# Reading a minibinder's interface with NapD

The target is the chaperone NapD from Helicobacter, or possibly one domain of it. The binding site spans a set of strands, neighbouring helices and a loop near the end of the chain. Facing it is an 86-residue minibinder with three helices.

Target sequence: MNISSIIIKADSSAWESLLQEIPQIPHVEIALHQKDRGIMIATIEAENTQQELEALKKIQVLKGVFSAEMHLTYSEGDLKNCKLDMQKIAKLIDTTPAELMKYGGDIKNFIK

Starting binder: SRRLMKVFVALQALLSYFMPYIKKILEKRGRMSEEELIRMLEELREEMKFKISQFADPNDPDINELVELTKEVADKLIDKAIERLN

Modelled complex:
Amino acid sequence: MNISSIIIKADSSAWESLLQEIPQIPHVEIALHQKDRGIMIATIEAENTQQELEALKKIQVLKGVFSAEMHLTYSEGDLKNCKLDMQKIAKLIDTTPAELMKYGGDIKNFIK
Amino acid sequence: SRRLMKVFVALQALLSYFMPYIKKILEKRGRMSEEELIRMLEELREEMKFKISQFADPNDPDINELVELTKEVADKLIDKAIERLN
């Protein structure tokens, strides 16, 4: 069992239809959406990579979706200490010199 | 719980979504005043924290603690960006 996050960029003119269509895709939930930025964040809960990719492809082909990109995939074991993991991210930022901060990648890899 | 894990995964995606916006503000260094760049970063901080707060659940203290930790991460990201301007 894996849990993945998807960053969806979408046309604001299709917003209401996408809010109805995306949750109908098996294993997909909308976690947050912001129309004025044209972004939705969804989660996919899948048994395997094949289910995960099938759900992603169904999002990608919907009218009004400009892009849908998988951010990260976590196995259930990887997520057993979510609060501790967020604390570790906070500490990593504190210990990184400001000039070495990289803001163009995912939150766990900002120092690369 | 599975709900806590889903919130965690979504919050990480939300933080990562905002990272390029911080980068673009910092790239304007030398073309805009430091005061204006700091103002833009403070506005972005408020937006990030507002969006993070939407995950709060008055009936789930574990989710609420995660939300507060995530707001702390957002503050640190912005604080480091402001430090870089100085």

Every structure and binding effect here is a computational prediction, with no experimental measurement behind it. Each variant adds mutations to the reference, the best binder so far, and is compared with it.

## Along helices 1 and 3

The first mutation is Lys76 to Arg. The binder's lysine rests against NapD's Ala90 and Ile93 and forms a salt bridge with its Asp94. Carrying this mutation, the binder is predicted to attach about as firmly, so Lys stays. Arginine trades the salt bridge for a hydrogen bond to the target's Ala90 backbone, apparently an even exchange.

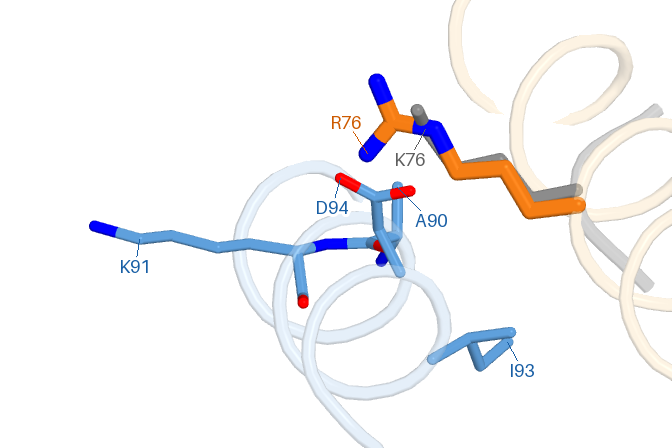
Lys76 to Arg beside NapD's Ala90, Ile93 and Asp94, with the old side chain gray, the new one orange and target residues blue. Dashes in these pictures mark polar contacts in a single prediction; some don't hold up in repeat predictions, and the text doesn't count them.

Next come Val9 to Met and Val73 to Ala. Val9 sits against NapD's Ile3, Ser4, Ser5, Tyr74 and Leu79, and Val73 against its Met86, Ile89 and Ala90. Where both mutations are made, predicted affinity slips. The binder shifts, Met9 loses the target's Tyr74 and Leu79, and Ala73 touches its Pro97 instead. Either size change could spoil the hydrophobic fit.

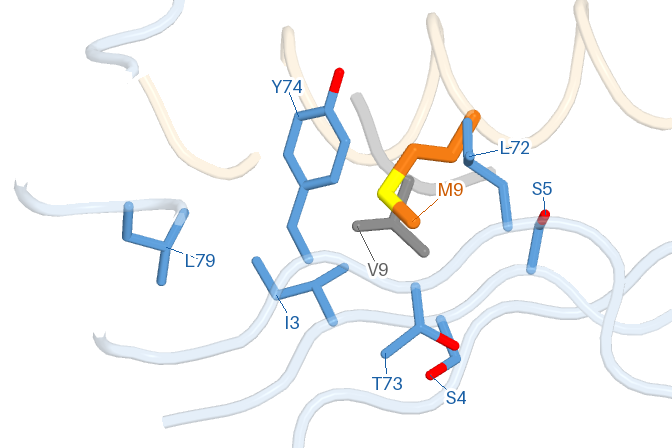
Val9 to Met near NapD's Ile3, Ser4, Tyr74 and Leu79.

Ala13 to Lys lengthens a side chain that touches NapD's Ile41 and His71. Following this mutation, the modelled complex is about equally stable, and Ala stays. Lysine reaches the target's Ser5 and Ile7, but the binder's Ser16 loses its hydrogen bond to NapD's His71, perhaps cancelling any gain.

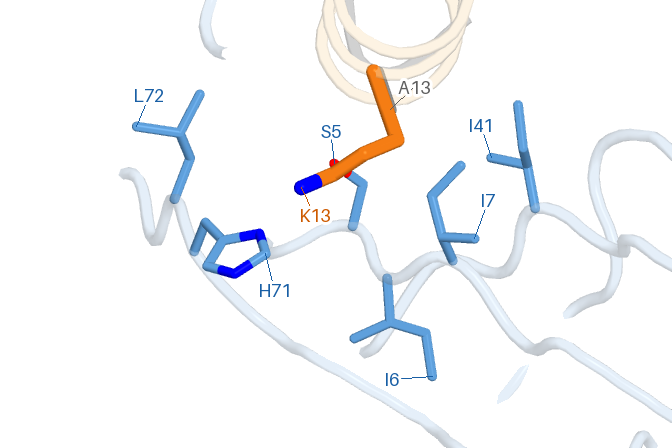
Ala13 to Lys among NapD's Ser5, Ile7, Ile41 and His71.

Another variant combines Phe8 to Leu, Glu65 to Arg and Leu69 to Met. Phe8 touches NapD's Leu79, Cys82, Asp85 and Met86, Glu65 pairs with its Lys83, and Leu69 meets its Lys83, Met86 and Gln87. This variant is predicted to bind about as well as the reference, which stands. The binder repositions, with Leu8 on the target's Tyr74 and Ile93, Arg65 on its Met86 and Met69 on its Ala90. That packing may offset the lost salt bridge.

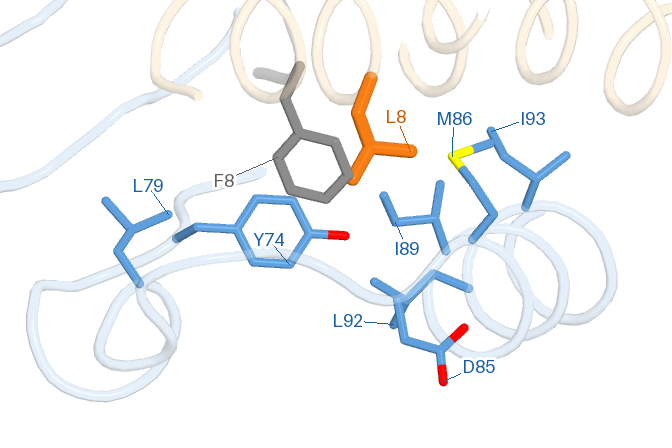
Phe8 to Leu near NapD's Tyr74, Leu79, Met86 and Ile93.

Leu77 to Phe and Arg84 to Phe add rings to helix 3. Leu77 contacts NapD's Ile93, Tyr103 and Ile107, while Arg84 hydrogen-bonds to the backbone of its Ala98 and Met101. With both in place, predicted binding stays level, and neither is kept. Phe77 extends to the target's Met101 and Phe110, while Phe84 gives up the hydrogen bonds and lies against its Ala98 and Glu99.

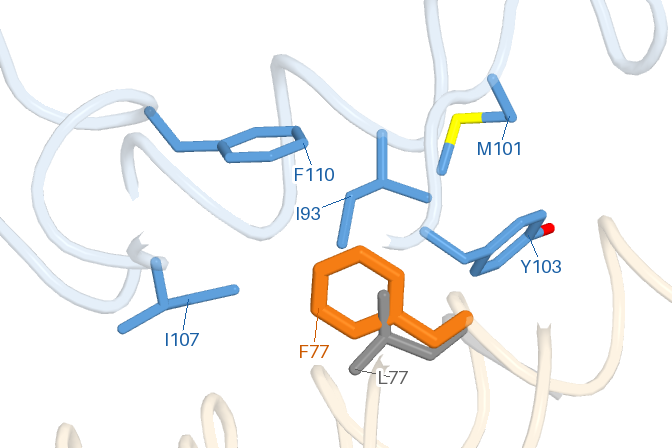
Leu77 to Phe among NapD's Ile93, Met101, Tyr103, Ile107 and Phe110.

## Helix 2 and the target's strands

Glu47 to Lys arrives with Lys51 to Asn. Glu47 forms a salt bridge with NapD's Arg37 and a hydrogen bond with its Gln34, which Lys51 also touches. Carrying both mutations, the binder is predicted to attach more firmly, and it becomes the reference. Asn51 hydrogen-bonds to the target's Gln34 and rests on its Leu32, as the binder's Gln54 now does too. Lys47 puts a positive charge near NapD's Arg37, so the asparagine seems the likelier source of the gain.

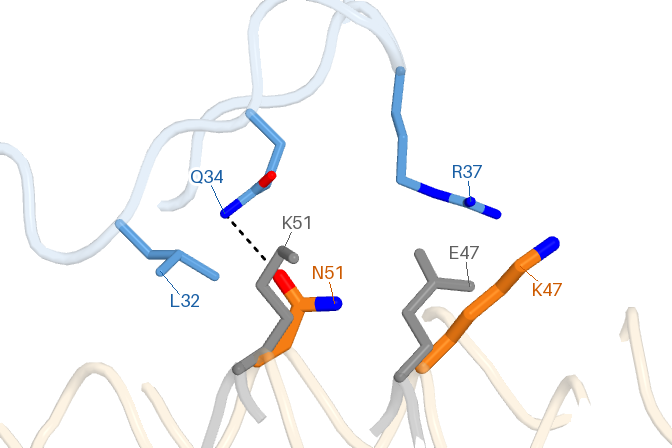
Lys51 to Asn and Glu47 to Lys beside NapD's Leu32, Gln34 and Arg37.

Lys47 to Glu reverses the charge next to NapD's Arg37. Where this mutation is made, predicted affinity climbs, giving a new reference. The salt bridge returns, probably replacing repulsion with attraction. Only Asn51 now differs from the starting binder, which isolates it as a predicted improvement.

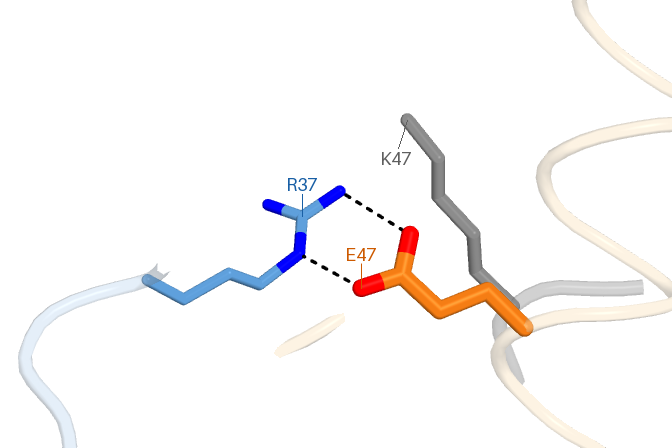
Lys47 to Glu facing NapD's Arg37.

## Charged pairs and hydrophobic patches

The next variant carries Arg2 to Glu, Glu65 to Arg and Leu69 to Ile. Arg2 and Glu65 form salt bridges with NapD's Glu45 and Lys83 respectively, and Leu69 lies on its helix around Met86. Following these mutations, the modelled complex is less stable. Glu2 faces a like charge, Arg65 has no steady partner, and Ile69 moves to the target's Ile89. Repulsion at position 2 is a plausible cause, since Arg65 was tolerated in an earlier combination.

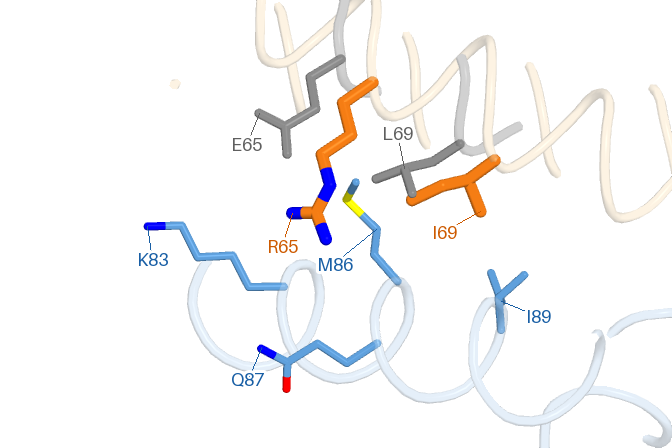
Leu69 to Ile and Glu65 to Arg near NapD's Lys83, Met86, Gln87 and Ile89.

Leu11 to Arg is paired with Phe55 to Ile. Leu11 only grazes NapD's Met86, while Phe55 covers its Ala31 and Leu32. This variant is predicted to be a far worse binder than the reference. Arg11 finds no lasting target contact, and Ile55 keeps only the target's Leu32. Those small changes hardly explain the drop, though a charge replacing leucine might disturb the binder's own packing.

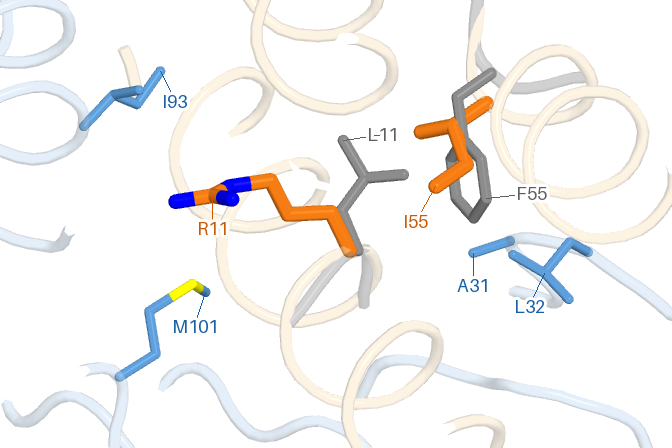
Phe55 to Ile and Leu11 to Arg with NapD's Ala31, Leu32, Ile93 and Met101, the old binder overlaid on the new pose.

Leu14 to Ser and Lys80 to Glu alter separate patches. Leu14 contacts NapD's Leu32 and Ile41. Lys80 lies along its Ile93, Asp94, Ala98 and Met101, hydrogen-bonding to the backbone of its Asp94 and Thr96. With both in place, predicted binding falls sharply. The binder shifts, and both new residues barely reach the target. Serine offers little hydrophobic surface and glutamate cannot donate lysine's hydrogen bonds, so either could be responsible.

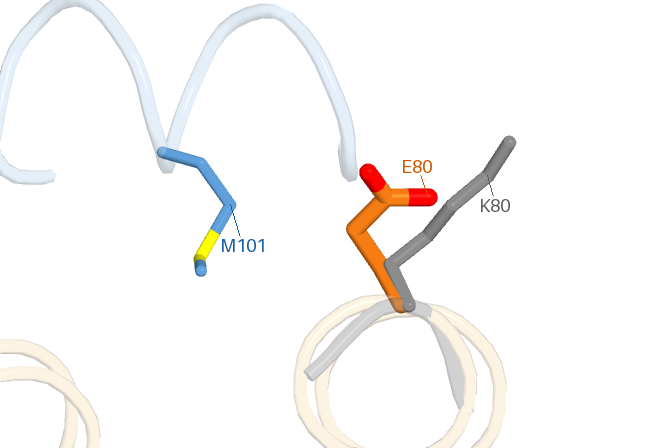
Lys80 to Glu near NapD's Met101, the old binder overlaid on the new pose.

Val9 to Tyr, Tyr17 to Phe and Lys80 to Thr come together. Val9 sits between NapD's first strand and its Tyr74 and Leu79, Tyr17 touches its Ile7, Arg37 and Ile39, and Lys80 holds the backbone near its Asp94. Carrying these mutations, the binder is predicted to attach much less firmly. Tyr9 and Phe17 retain some of the old packing, but Thr80 makes no stable contact. Losing the lysine's reach is again a suspect.

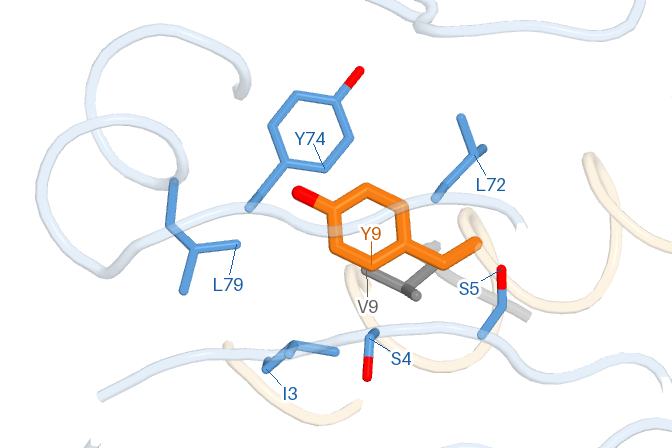
Val9 to Tyr among NapD's Ile3, Ser5, Tyr74 and Leu79.

## Helix 1 around the target's Tyr74

Gln12 to Leu replaces a residue that hydrogen-bonds to NapD's Tyr74 and touches its Leu72 and Ile107. Where this mutation is made, predicted affinity is preserved, and Gln stays. Leucine loses the hydrogen bond but adds the target's Met86, so hydrophobic contact seems to compensate.

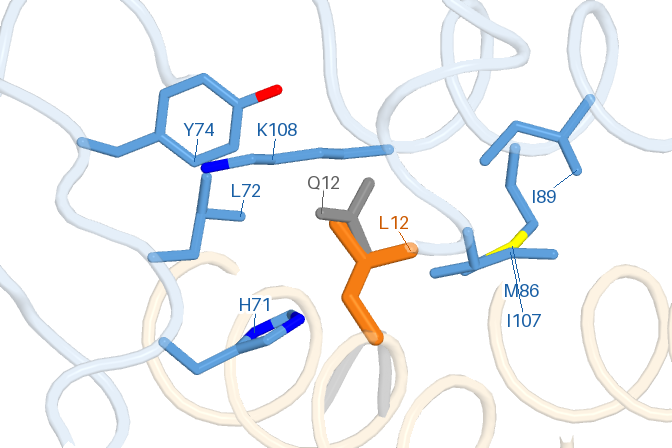
Gln12 to Leu among NapD's Leu72, Tyr74, Met86 and Ile107.

Phe8 to Trp, Val9 to Gln and Tyr21 to Thr follow. Phe8 and Val9 both contact NapD's Tyr74 and Leu79, while Tyr21 brushes its Arg37. Following these mutations, the modelled complex is far less stable. Trp8 and Gln9 form hydrogen bonds to the target's backbone but lose its Met86 and Leu79 respectively, and Thr21 has no steady contact. The new bonds may be poor compensation for lost packing.

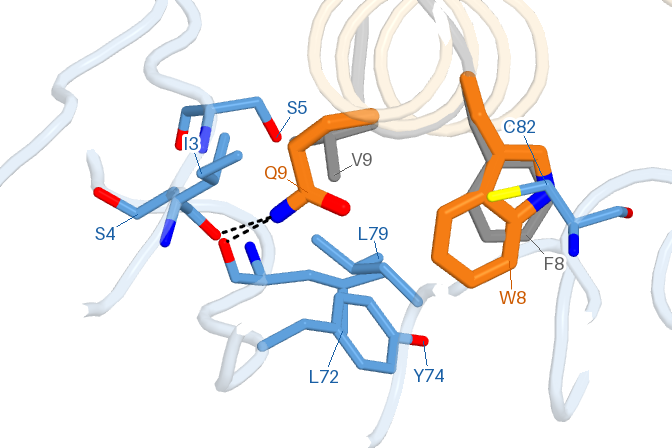
Val9 to Gln and Phe8 to Trp near NapD's Ile3, Leu72, Tyr74, Leu79 and Cys82.

Arg2 to Lys, Met5 to Gln and Phe8 to Tyr all sit early in helix 1. Arg2 pairs with NapD's Glu45, Met5 touches its Ile3, Glu76 and Leu79, and Phe8 lies between its Tyr74 and Met86. This variant is predicted to bind better than the reference and takes its place. Lys2 keeps the salt bridge, Tyr8 keeps the ring's contacts, and Gln5 hydrogen-bonds to the target's Leu79 backbone. Adding that bond while preserving the ring's packing may help, although no mutation is isolated.

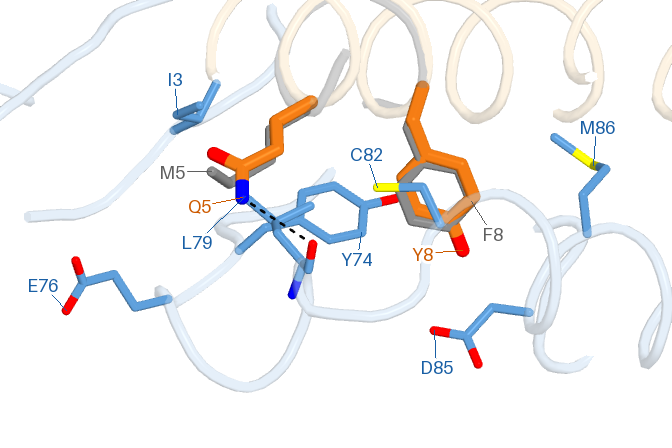
Phe8 to Tyr and Met5 to Gln near NapD's Tyr74, Leu79, Cys82 and Met86.

## Across the strands, helix and loop

Lys2 to Arg is combined with Ala13 to Met and Leu77 to Glu. Lys2 pairs with NapD's Glu45, Ala13 touches its Ile41, and Leu77 nestles among its Ile93, Tyr103 and Ile107. With these in place, predicted binding falls steeply. The binder shifts, Arg2 keeps the salt bridge, and Met13 spreads over the target's strands, but Glu77 loses hold. A charge in that hydrophobic patch is the likeliest problem, since Phe77 and a long Lys13 were both tolerated.

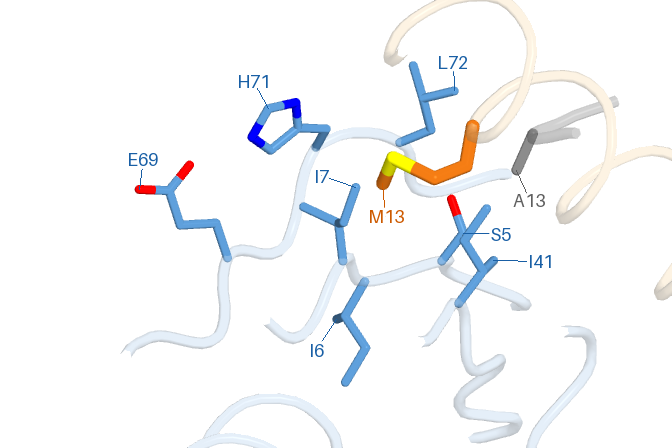
Ala13 to Met among NapD's Ser5, Ile7, Ile41 and His71.

Glu72 to Asp shortens a side chain resting on NapD's Ala90. Carrying it, the binder is predicted to attach just as firmly, and Glu stays. Aspartate scarcely reaches that alanine, suggesting the contact contributes little.

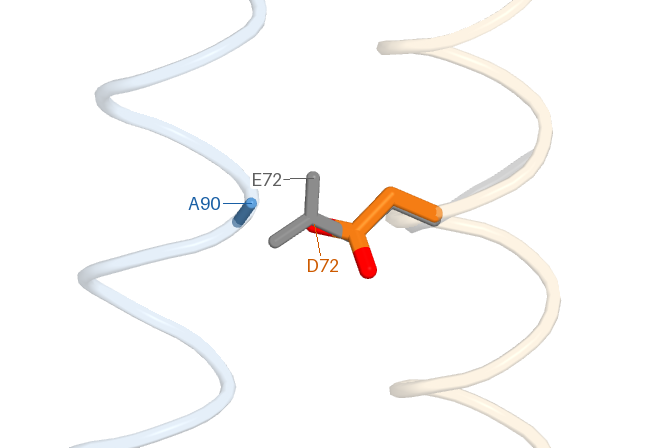
Glu72 to Asp beside NapD's Ala90.

Arg84 to Phe, now alone, replaces the residue bonded to the backbone of NapD's Ala98 and Met101. Where it is made, predicted affinity holds, and Arg stays. The ring again lies against the target's Ala98 and Glu99, so packing apparently substitutes for the hydrogen bonds.

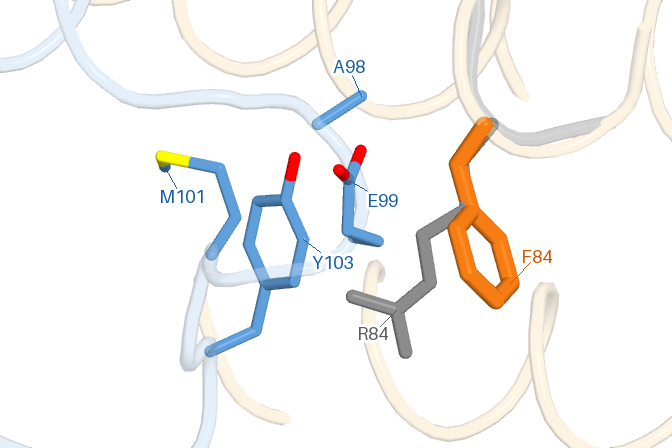
Arg84 to Phe near NapD's Ala98, Glu99 and Met101.

Gln12 to Leu returns in the current reference, where Gln12 touches NapD's Tyr74 and Ile107 without the hydrogen bond. Following this mutation, the modelled complex is about equally stable, and the reference stands. Leucine gains the target's Met86 while the binder's Leu15 loses it, which may balance out.

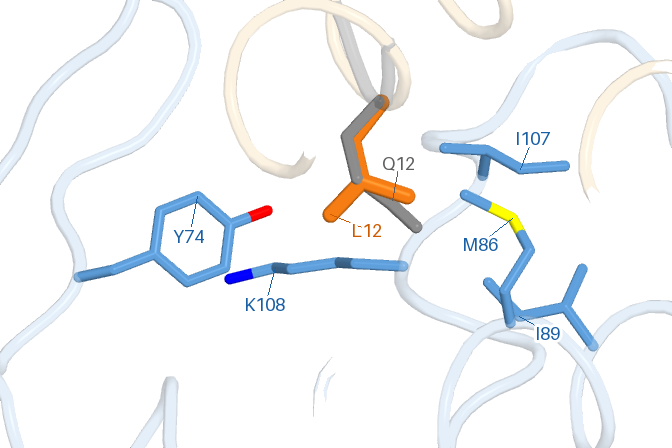
Gln12 to Leu among NapD's Tyr74, Met86 and Ile107.

Lys2 to Tyr, Ala10 to Tyr and Phe18 to Tyr all change helix 1. Lys2 pairs with NapD's Glu45, Ala10 lightly touches its Ala31, Ile41 and Thr43, and Phe18 skims its Arg37. This variant is predicted to bind far worse than the reference. Tyr10 hydrogen-bonds to the target's Glu29 and Thr43, and Tyr18 to its Gln34. However, Tyr2 forfeits the salt bridge and the binder's Gln5 and Lys6 lose contacts, possibly because Tyr10 crowds the interface.

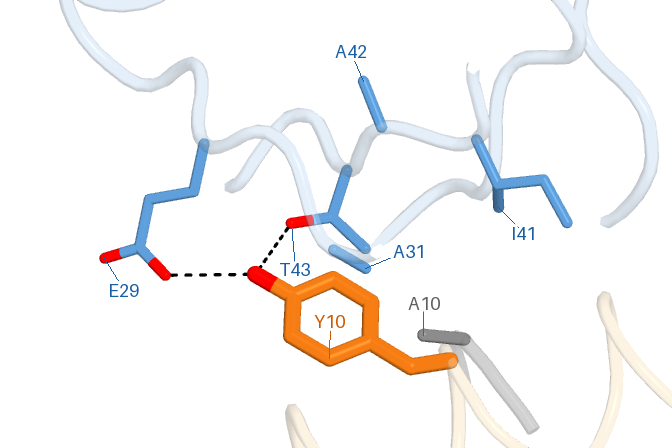
Ala10 to Tyr near NapD's Glu29, Ala31, Ile41 and Thr43.

## What NapD asks of a binder

The best design carries Arg2 to Lys, Met5 to Gln, Phe8 to Tyr and Lys51 to Asn. It is predicted to bind far better than the starting binder, with a confidently modelled interface.

Final binder: SKRLQKVYVALQALLSYFMPYIKKILEKRGRMSEEELIRMLEELREEMKFNISQFADPNDPDINELVELTKEVADKLIDKAIERLN

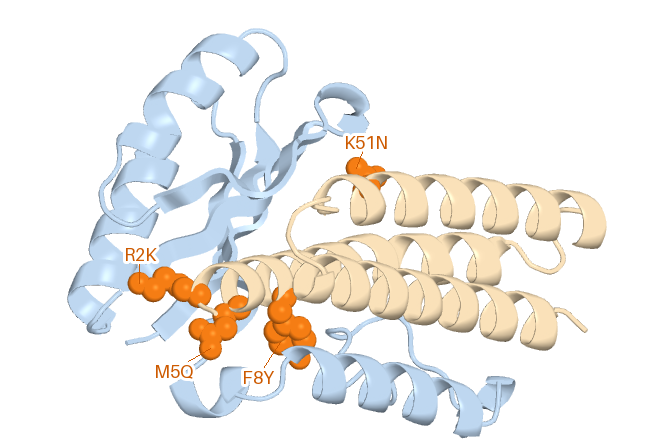
The final complex, with NapD pale blue, the binder pale orange and side chains that differ from the start as orange spheres.

The clearest predicted gains lie on the binder's helix 2. The models favor an acid at position 47, facing NapD's Arg37, and asparagine at 51, bonding to its Gln34. On helix 1 they favor Lys2, Gln5 and Tyr8 as a set, supplying a positive charge for the target's Glu45, a hydrogen bond to its Leu79 backbone and a ring against its Tyr74 and Met86.

The predictions also favor keeping the binder's Val9, Leu14, Phe55 and Val73, a hydrophobic residue at 77, and Lys80 reaching the backbone near NapD's Asp94. That evidence is less direct, because these positions changed only alongside others. Binder positions 12, 13, 72, 76 and 84 each tolerate a substitution with no predicted gain.

The models argue against placing like charges opposite NapD's Arg37 or Glu45, introducing charges at hydrophobic binder positions such as 11 and 77, and adding bulky side chains whose new hydrogen bonds come at the cost of existing packing.